Shaping a nanobody against a WhiB family regulator

The starting design was a 114-residue nanobody set against a WhiB family transcriptional regulator from Streptomyces chartreusis. All structures and binding outcomes here were predicted by computer, and none was measured in an assay.

Target sequence: MSGNHVALRGDWRSSAACTRPGVDFGIFFAPPRGRVPRAWDRRAKAVCASCPVARECLTVALDNREATGVWGGRTPKERRSLLKRRKDSGRGL

Starting nanobody: QVQLVETGGGLVQPGGSLRLSCTASGFTVSSYVMTWYRQAPGKQRELVAVIQTTENPTNYTDSVRGRFTISRDNTKNMVYLQMNSLKPEDTAVYYCNVFLSPSWGQGTQVTVSS

Computed backbone of the complex, before any changes:
């Protein structure tokens, strides 16, 4: 019995910048009601800019059709545009 | 090898409560941000709740804030979603997942109906 989780220890998901201590996960989501600040996504994009796995994160978000939040440095609007490009080209990102 | 199995769904009256369980194997839930999603008929799957790798931040979609609580039992390698004050609009298949995972289990059906 191995009890070995080596594949998950090397799993890129544990390297995501947004999971680091002190990062407020709430910054990745637009406020749910009221006025949405013009640059609501700025802090989240700054965190994603330093993320060593932002590309992998974006790929997962596109595959999952995530409707909300900043993933891999991209907002829902930006991801909808990327999905349209993906469909038109017949290739993944 | 990596598996997440959701249980605890069922039929419940409005105002009722259910506790969903997510049993993880092949990895340690405390090492990952864990999530619950739901998908109502004819709708896109939506994020419901998030629990970080530390004990601190949880986050919830507005429609469930104050009524649902995500938690984790590291000893049992399980994640829970306590659902109180259930409403018909909470009717959906609920999925547990590792944050950033493209793979989905079968989920557990929650039906809130009088």

Numbering runs sequentially along each chain, not by an antibody scheme. In the starting model, CDR3 placed F99 against target C18, F25 and W71, and L100 against target W12, R13, C57 and W71. CDR1 lay over target L8, D11, R13 and T19, while CDR2 met target F25. The framework also took part, with Y37 and W104 hydrogen bonding to target E66 and N64, respectively.

Each candidate was built from the best design so far, called the reference, and compared with it. Mutations always refer to the binder.

Once Q52K+P102T was introduced, the predicted interaction strengthened greatly. In CDR2, Q52 had simply rested on target F25. Lysine kept that contact, added target T19, and hydrogen bonded to the backbone of target C18, R20 and V23, where carbonyl oxygens would suit its charged tip. In CDR3, threonine settled against target V60, which proline had only grazed. Binder L100 also reached that valine, and the binder's N-terminus gained contacts with target H5 and V6. Either mutation could have driven the gain, and both entered the reference.

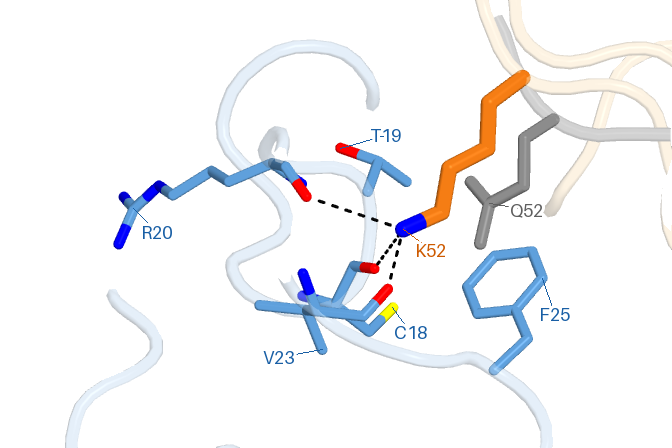
Q52K is shown with the old side chain in gray, the new one in orange, and target C18, T19, R20, V23 and F25 in blue. Dashes in these pictures mark polar contacts in a single prediction; some don't hold up in repeat predictions, and the text doesn't count them.

With Y32W+N59Y applied, predicted binding went up. In the reference, CDR1's Y32 had touched only target L8, whereas the larger tryptophan also covered D11 and R13. In CDR2, N59 had lacked a lasting contact, and tyrosine now lay against target F25 and F29. Both mutations plausibly buried more surface under an aromatic ring. They were carried forward together, joining K52 and T102.

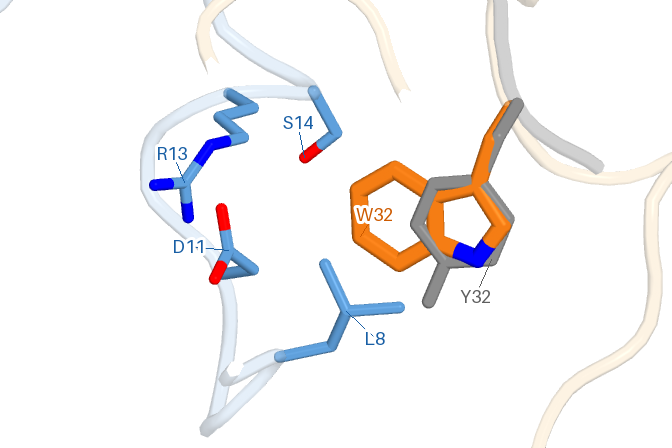
Y32W is shown with target L8, D11, R13 and S14.

Carrying F99V+L100N, the binder was predicted to bind much less readily. Valine retained target W71 but no longer reached C18, T19 or F25. Asparagine preserved the backbone hydrogen bond to target R13 but let go of C57, V60 and W71. Shrinking one CDR3 side chain and making its neighbor polar probably left this largely hydrophobic surface poorly filled. The reference stayed as it was.

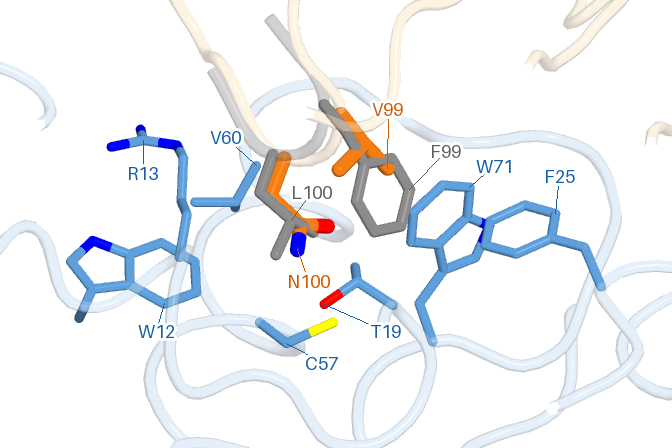
F99V+L100N is shown with target W12, R13, F25, C57, V60 and W71.

Computationally, S101Y+T102G compared very unfavorably with the reference and was dropped. Serine's backbone had hydrogen bonded to target N64, whereas tyrosine bonded to the backbone of target N4 and leaned on R13. Glycine gave up the packing on target V60. Binder L100 lost that valine too, and W104 lost its hydrogen bond to target N64. The new contacts apparently could not repay this loosening of CDR3 from the target helix.

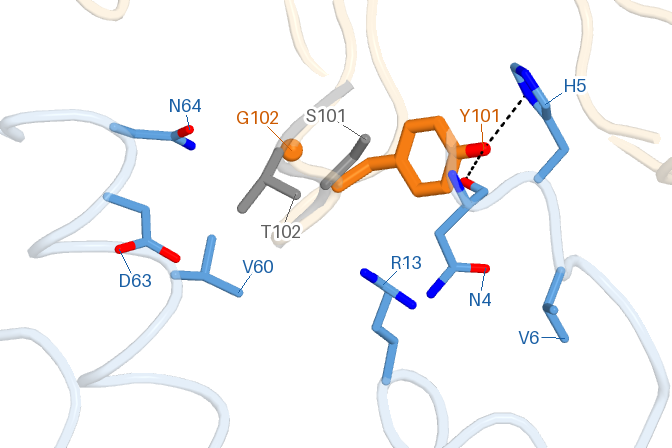
S101Y+T102G is shown with target N4, R13, V60 and N64.

After Y59N+N97R, the modelled interface was plausibly far less stable, and neither mutation was kept. Asparagine at 59 found a hydrogen bond to target D24 and stayed on F25, but left F29. At the base of CDR3, N97 had hydrogen bonded to target N4, while the longer arginine only brushed target N64. Binder L100 also slipped off target V60, so the cost could have come from several places.

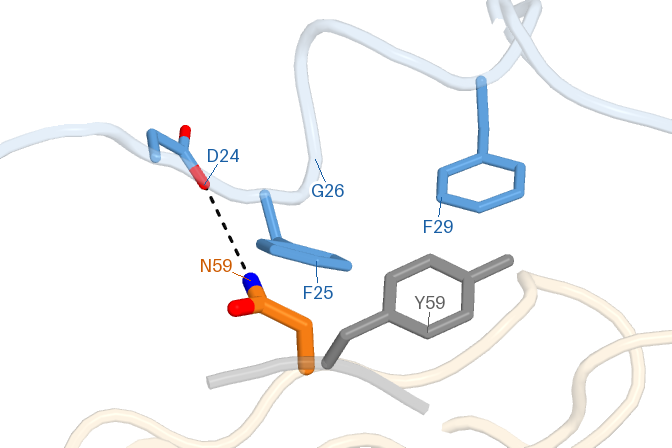
Y59N is shown with target D24, F25, G26 and F29.

Once N97L+F99I was introduced, the predicted interaction weakened sharply. Leucine, having no polar group on its side chain, could not replace the hydrogen bond to target N4. Isoleucine held target T19, F25 and W71 but lost C18, and the binder shifted on the target. Hydrophobicity alone seemed insufficient where an amide and a flat ring had fitted. The reference was retained.

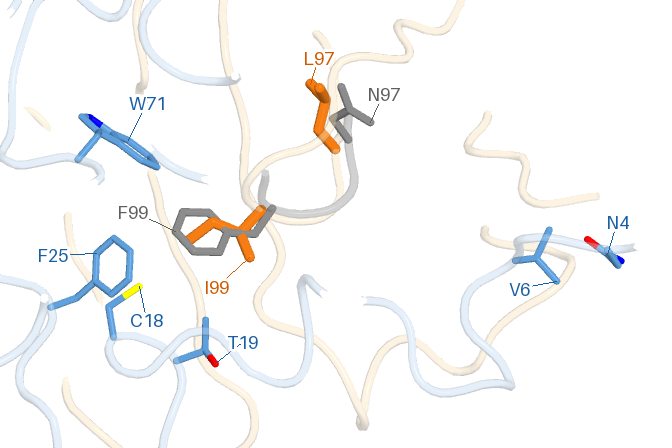
N97L+F99I is shown with target N4, C18, T19, F25 and W71.

With Y59D+S103P applied, predicted binding fell steeply, and the pair was discarded. The binder could not be placed reliably, so only the old contacts offered clues. S103 in CDR3 had hydrogen bonded to target N4 through its own backbone, and to the backbone of target H5. Proline lacks an amide hydrogen and may have disrupted that pairing. Aspartate would also have put a charge where tyrosine had covered target F25 and F29.

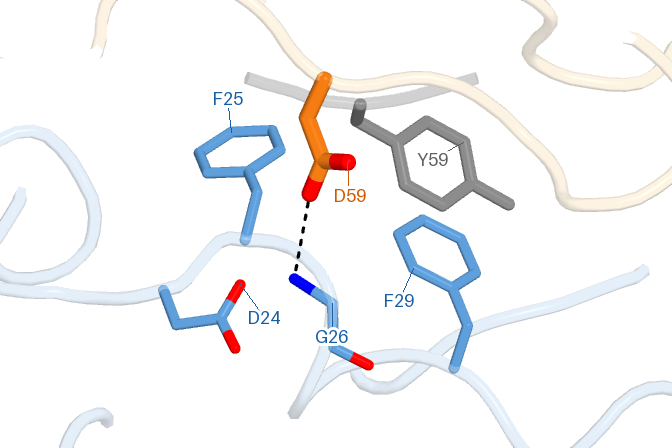
Y59D is shown with target D24, F25, G26 and F29.

Carrying L100A+T102S, the binder was expected to bind less readily, and the reference stood. Alanine kept target W12 and the backbone bond to R13, but fell short of C57, V60 and W71. Serine, a methyl group smaller than threonine, no longer pressed on target V60. The binder shifted, gaining a backbone bond from F99 to target R13 but losing packing on target V6 and L8. Removing nonpolar bulk probably loosened the seating of CDR3.

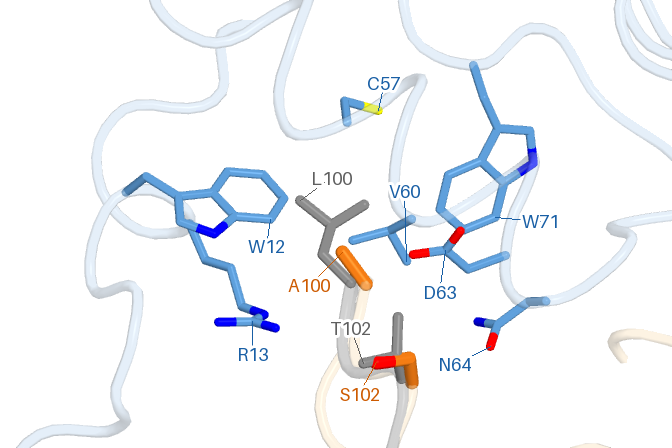
L100A+T102S is shown with target W12, R13, C57, V60 and W71.

Computationally, F27I+W32Q bound about as well as the reference, which it did not replace. F27 had touched target L8, and W32 had covered target L8, D11 and R13, yet neither replacement held a steady contact. These CDR1 rings therefore appeared to contribute little. By inference, the earlier gain from Y32W+N59Y may have owed more to Y59.

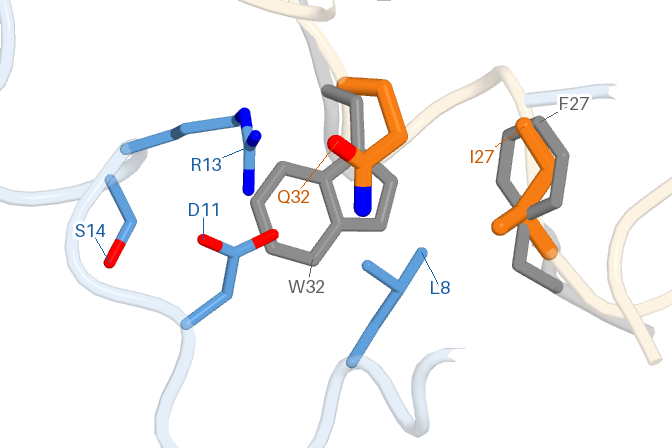
F27I+W32Q is shown with target L8, D11, R13 and S14.

After Y59L+S101Q, the predicted interface was plausibly much less stable. Leucine still touched target F25 and F29. Glutamine kept the backbone bond to target N64, added a hydrogen bond to R13, and reached V6. However, binder W104 came away from target N64, and L100 from target V60. As with tyrosine, a larger residue at 101 may have displaced its neighbors. The candidate was set aside.

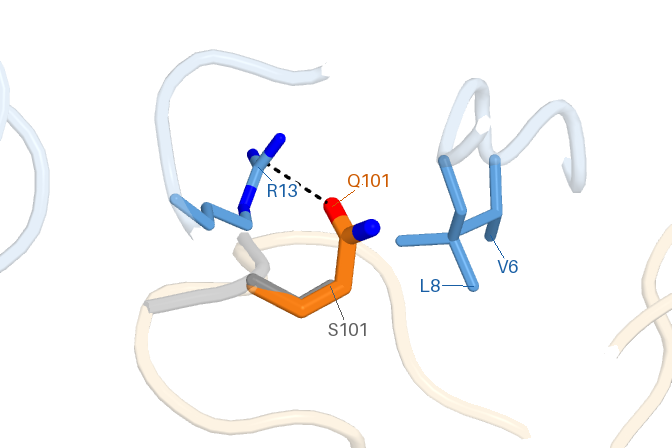
S101Q is shown with target V6, L8 and R13.

Once F99Y+S101P was introduced, the modelled interaction weakened markedly, leaving the reference unchanged. Tyrosine kept target C18 and F25 and gained a backbone bond to R13, but lost T19 and W71. Proline preserved the backbone bond to target N64, yet binder W104 lost its hold on that residue. Each replacement of S101 had now coincided with losing the W104 hydrogen bond, suggesting that a small, unconstrained serine suited this part of the loop.

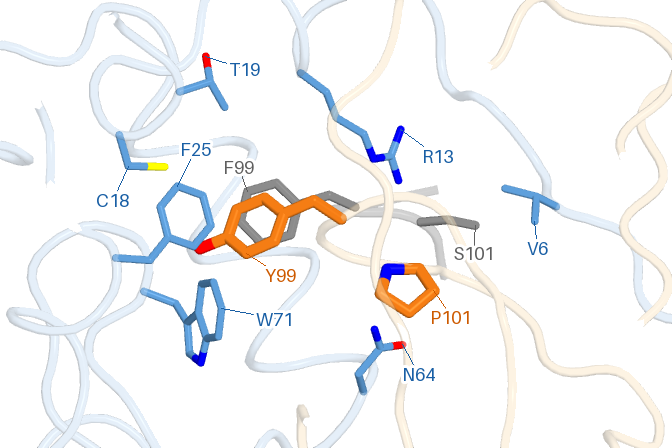
F99Y+S101P is shown with target R13, C18, T19, F25, N64 and W71.

With Y59N+T102N applied, predicted binding went down, and the pair was not adopted. Asparagine at 59 touched target F25 but not F29. Asparagine at 102 exchanged packing on target V60 for a hydrogen bond to D63, and binder L100 lost the valine as well. A surface hydrogen bond competes with water, so it may have been poor payment for the nonpolar contacts.

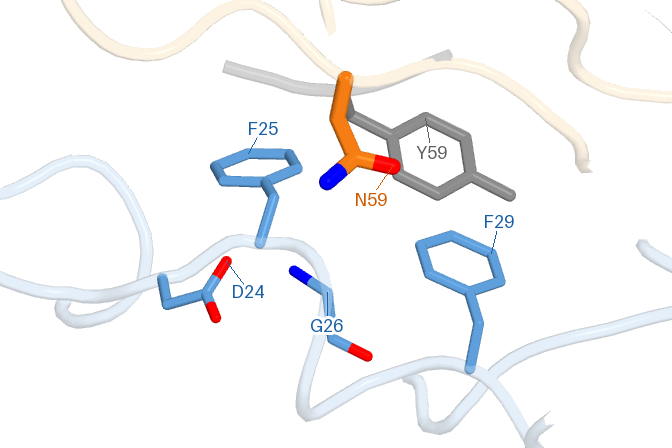
Y59N is shown with target D24, F25, G26 and F29.

Carrying V50W+Y59M, the binder was predicted to engage the target far less readily. Tryptophan at 50 in CDR2 spanned target F25 and F29, where valine had met only F25, while methionine gave up F29. Binder K52 lost its bond to the backbone of target C18, and L100 lost target V60. The bulky indole may have crowded the site and nudged other residues out of place. Neither mutation was carried forward.

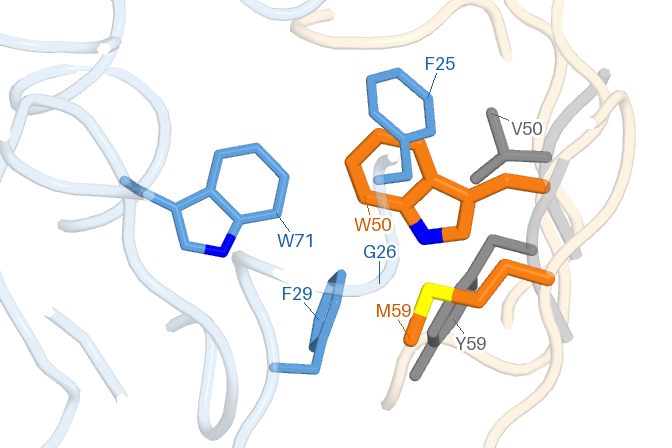
V50W+Y59M is shown with target F25, G26, F29 and W71.

Computationally, Y59V+F99Y bound unfavorably compared with the reference, which was kept. Valine still met target F25 and F29, and this time tyrosine at 99 retained all of phenylalanine's partners. The only listed contact to vanish was between binder L100 and target V60, so the contacts explained little. A smaller surface at 59 or a hydroxyl in nonpolar surroundings at 99 might have contributed.

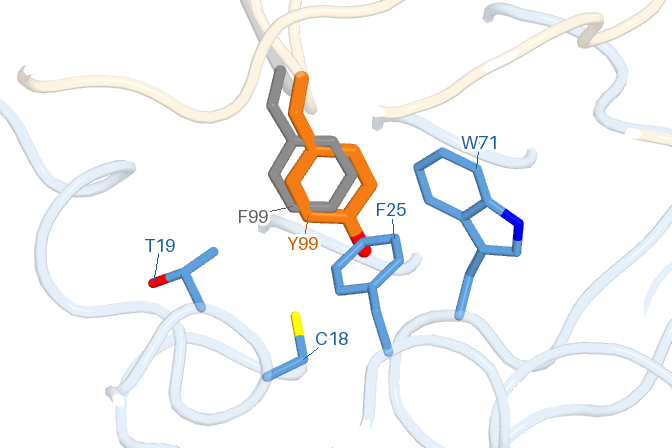
F99Y is shown with target C18, T19, F25 and W71.

After E55G+Y59N, the modelled interface was plausibly less stable, and the reference again stood. Position 55 in CDR2 had no lasting target contact as either glutamate or glycine. Asparagine at 59 kept target F25 and lost F29. This was the clearest sign that the Y59 ring mattered, although glycine could also have altered the loop's flexibility.

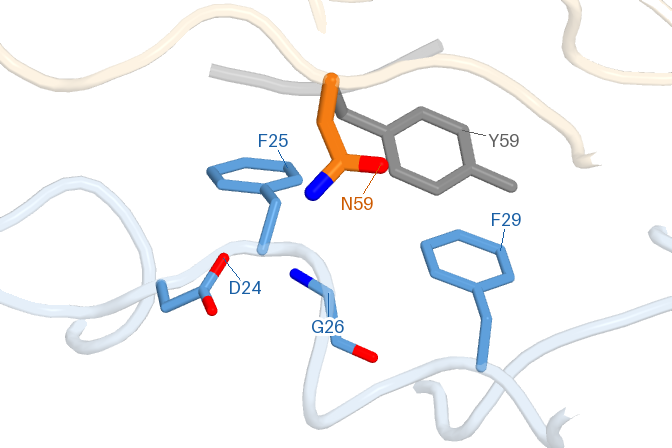
Y59N is shown with target D24, F25, G26 and F29.

Once Y59K+L100F was introduced, the predicted interaction weakened greatly, and the candidate was discarded. No dependable binding position emerged. Phenylalanine may have been too large or rigid for leucine's place among target W12, R13, C57, V60 and W71. Lysine would also have brought a charge to target F25 and F29, and the two effects could not be separated.

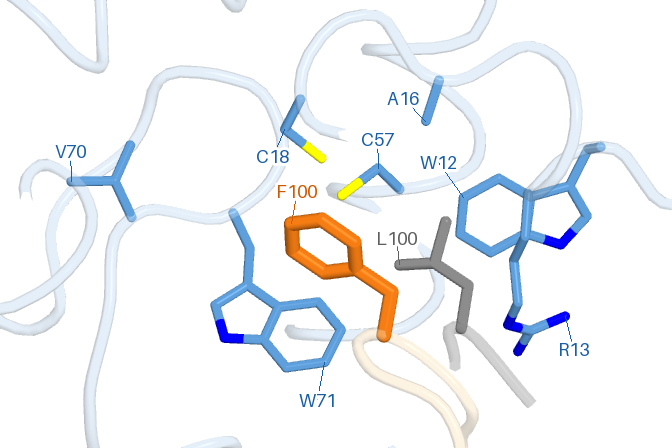
L100F is shown with target W12, R13, C57 and W71.

With V98Y+F99E applied, predicted binding dropped sharply, and the reference was retained. Again the complex could not be modelled with confidence. V98 in CDR3 had fitted against target V6 and L8, where tyrosine might have lacked room. Glutamate would have placed a carboxylate against target C18, F25 and W71, a probably costly substitute for a nonpolar ring.

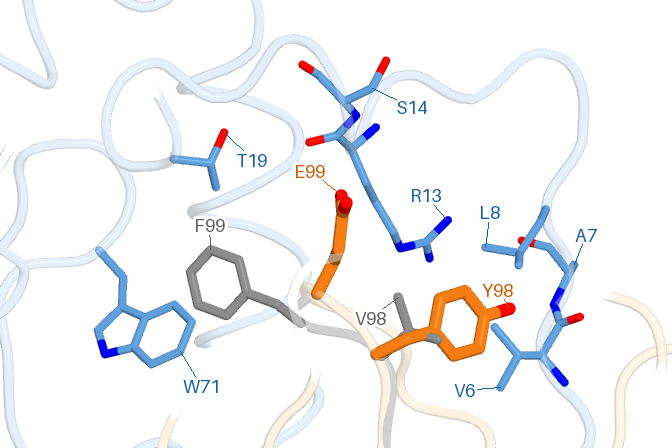
V98Y+F99E, laid onto the earlier design's pose, is shown with target V6, L8, R13, T19 and W71.

The best design overall was therefore Y32W+Q52K+N59Y+P102T. It was predicted to bind far better than the starting nanobody, with a confidently modelled interface.

Final nanobody: QVQLVETGGGLVQPGGSLRLSCTASGFTVSSWVMTWYRQAPGKQRELVAVIKTTENPTYYTDSVRGRFTISRDNTKNMVYLQMNSLKPEDTAVYYCNVFLSTSWGQGTQVTVSS

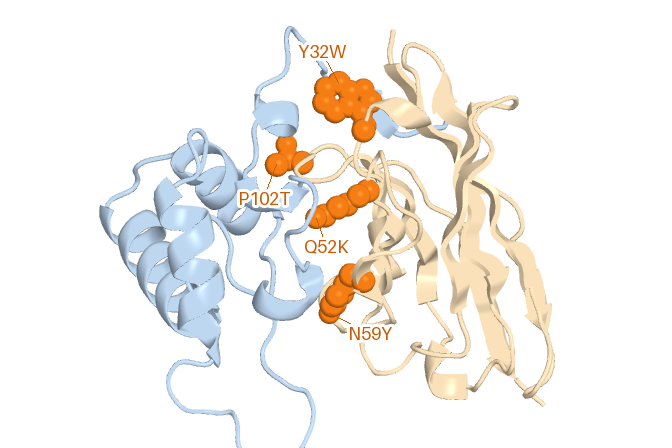
The whole final complex is shown with the target in pale blue, the binder in pale orange, and side chains differing from the start as orange spheres.

Since mutations came in pairs, preferences at single positions remained inferences. The predictions favored a hydrophobic CDR3 center, with phenylalanine at 99 against target C18, F25 and W71, and leucine at 100 among target W12, C57, V60 and W71. Around it they favored a compact V98, a small S101, and threonine at 102 against target V60. They also favored preserving the hydrogen bonds from binder N97 and S103 to the target's N-terminal strand, and from W104 to target N64.

In CDR2, the predictions favored a small hydrophobic residue at 50, lysine at 52 reaching the target backbone around C18 to V23, and tyrosine at 59 covering target F25 and F29. The CDR1 rings seemed dispensable. What they counseled against was shrinking or polarizing 99 and 100, adding bulk at 50, 98, 100 or 101, putting proline at 101 or 103, and gaining peripheral contacts at the expense of the hold on target V60 and N64.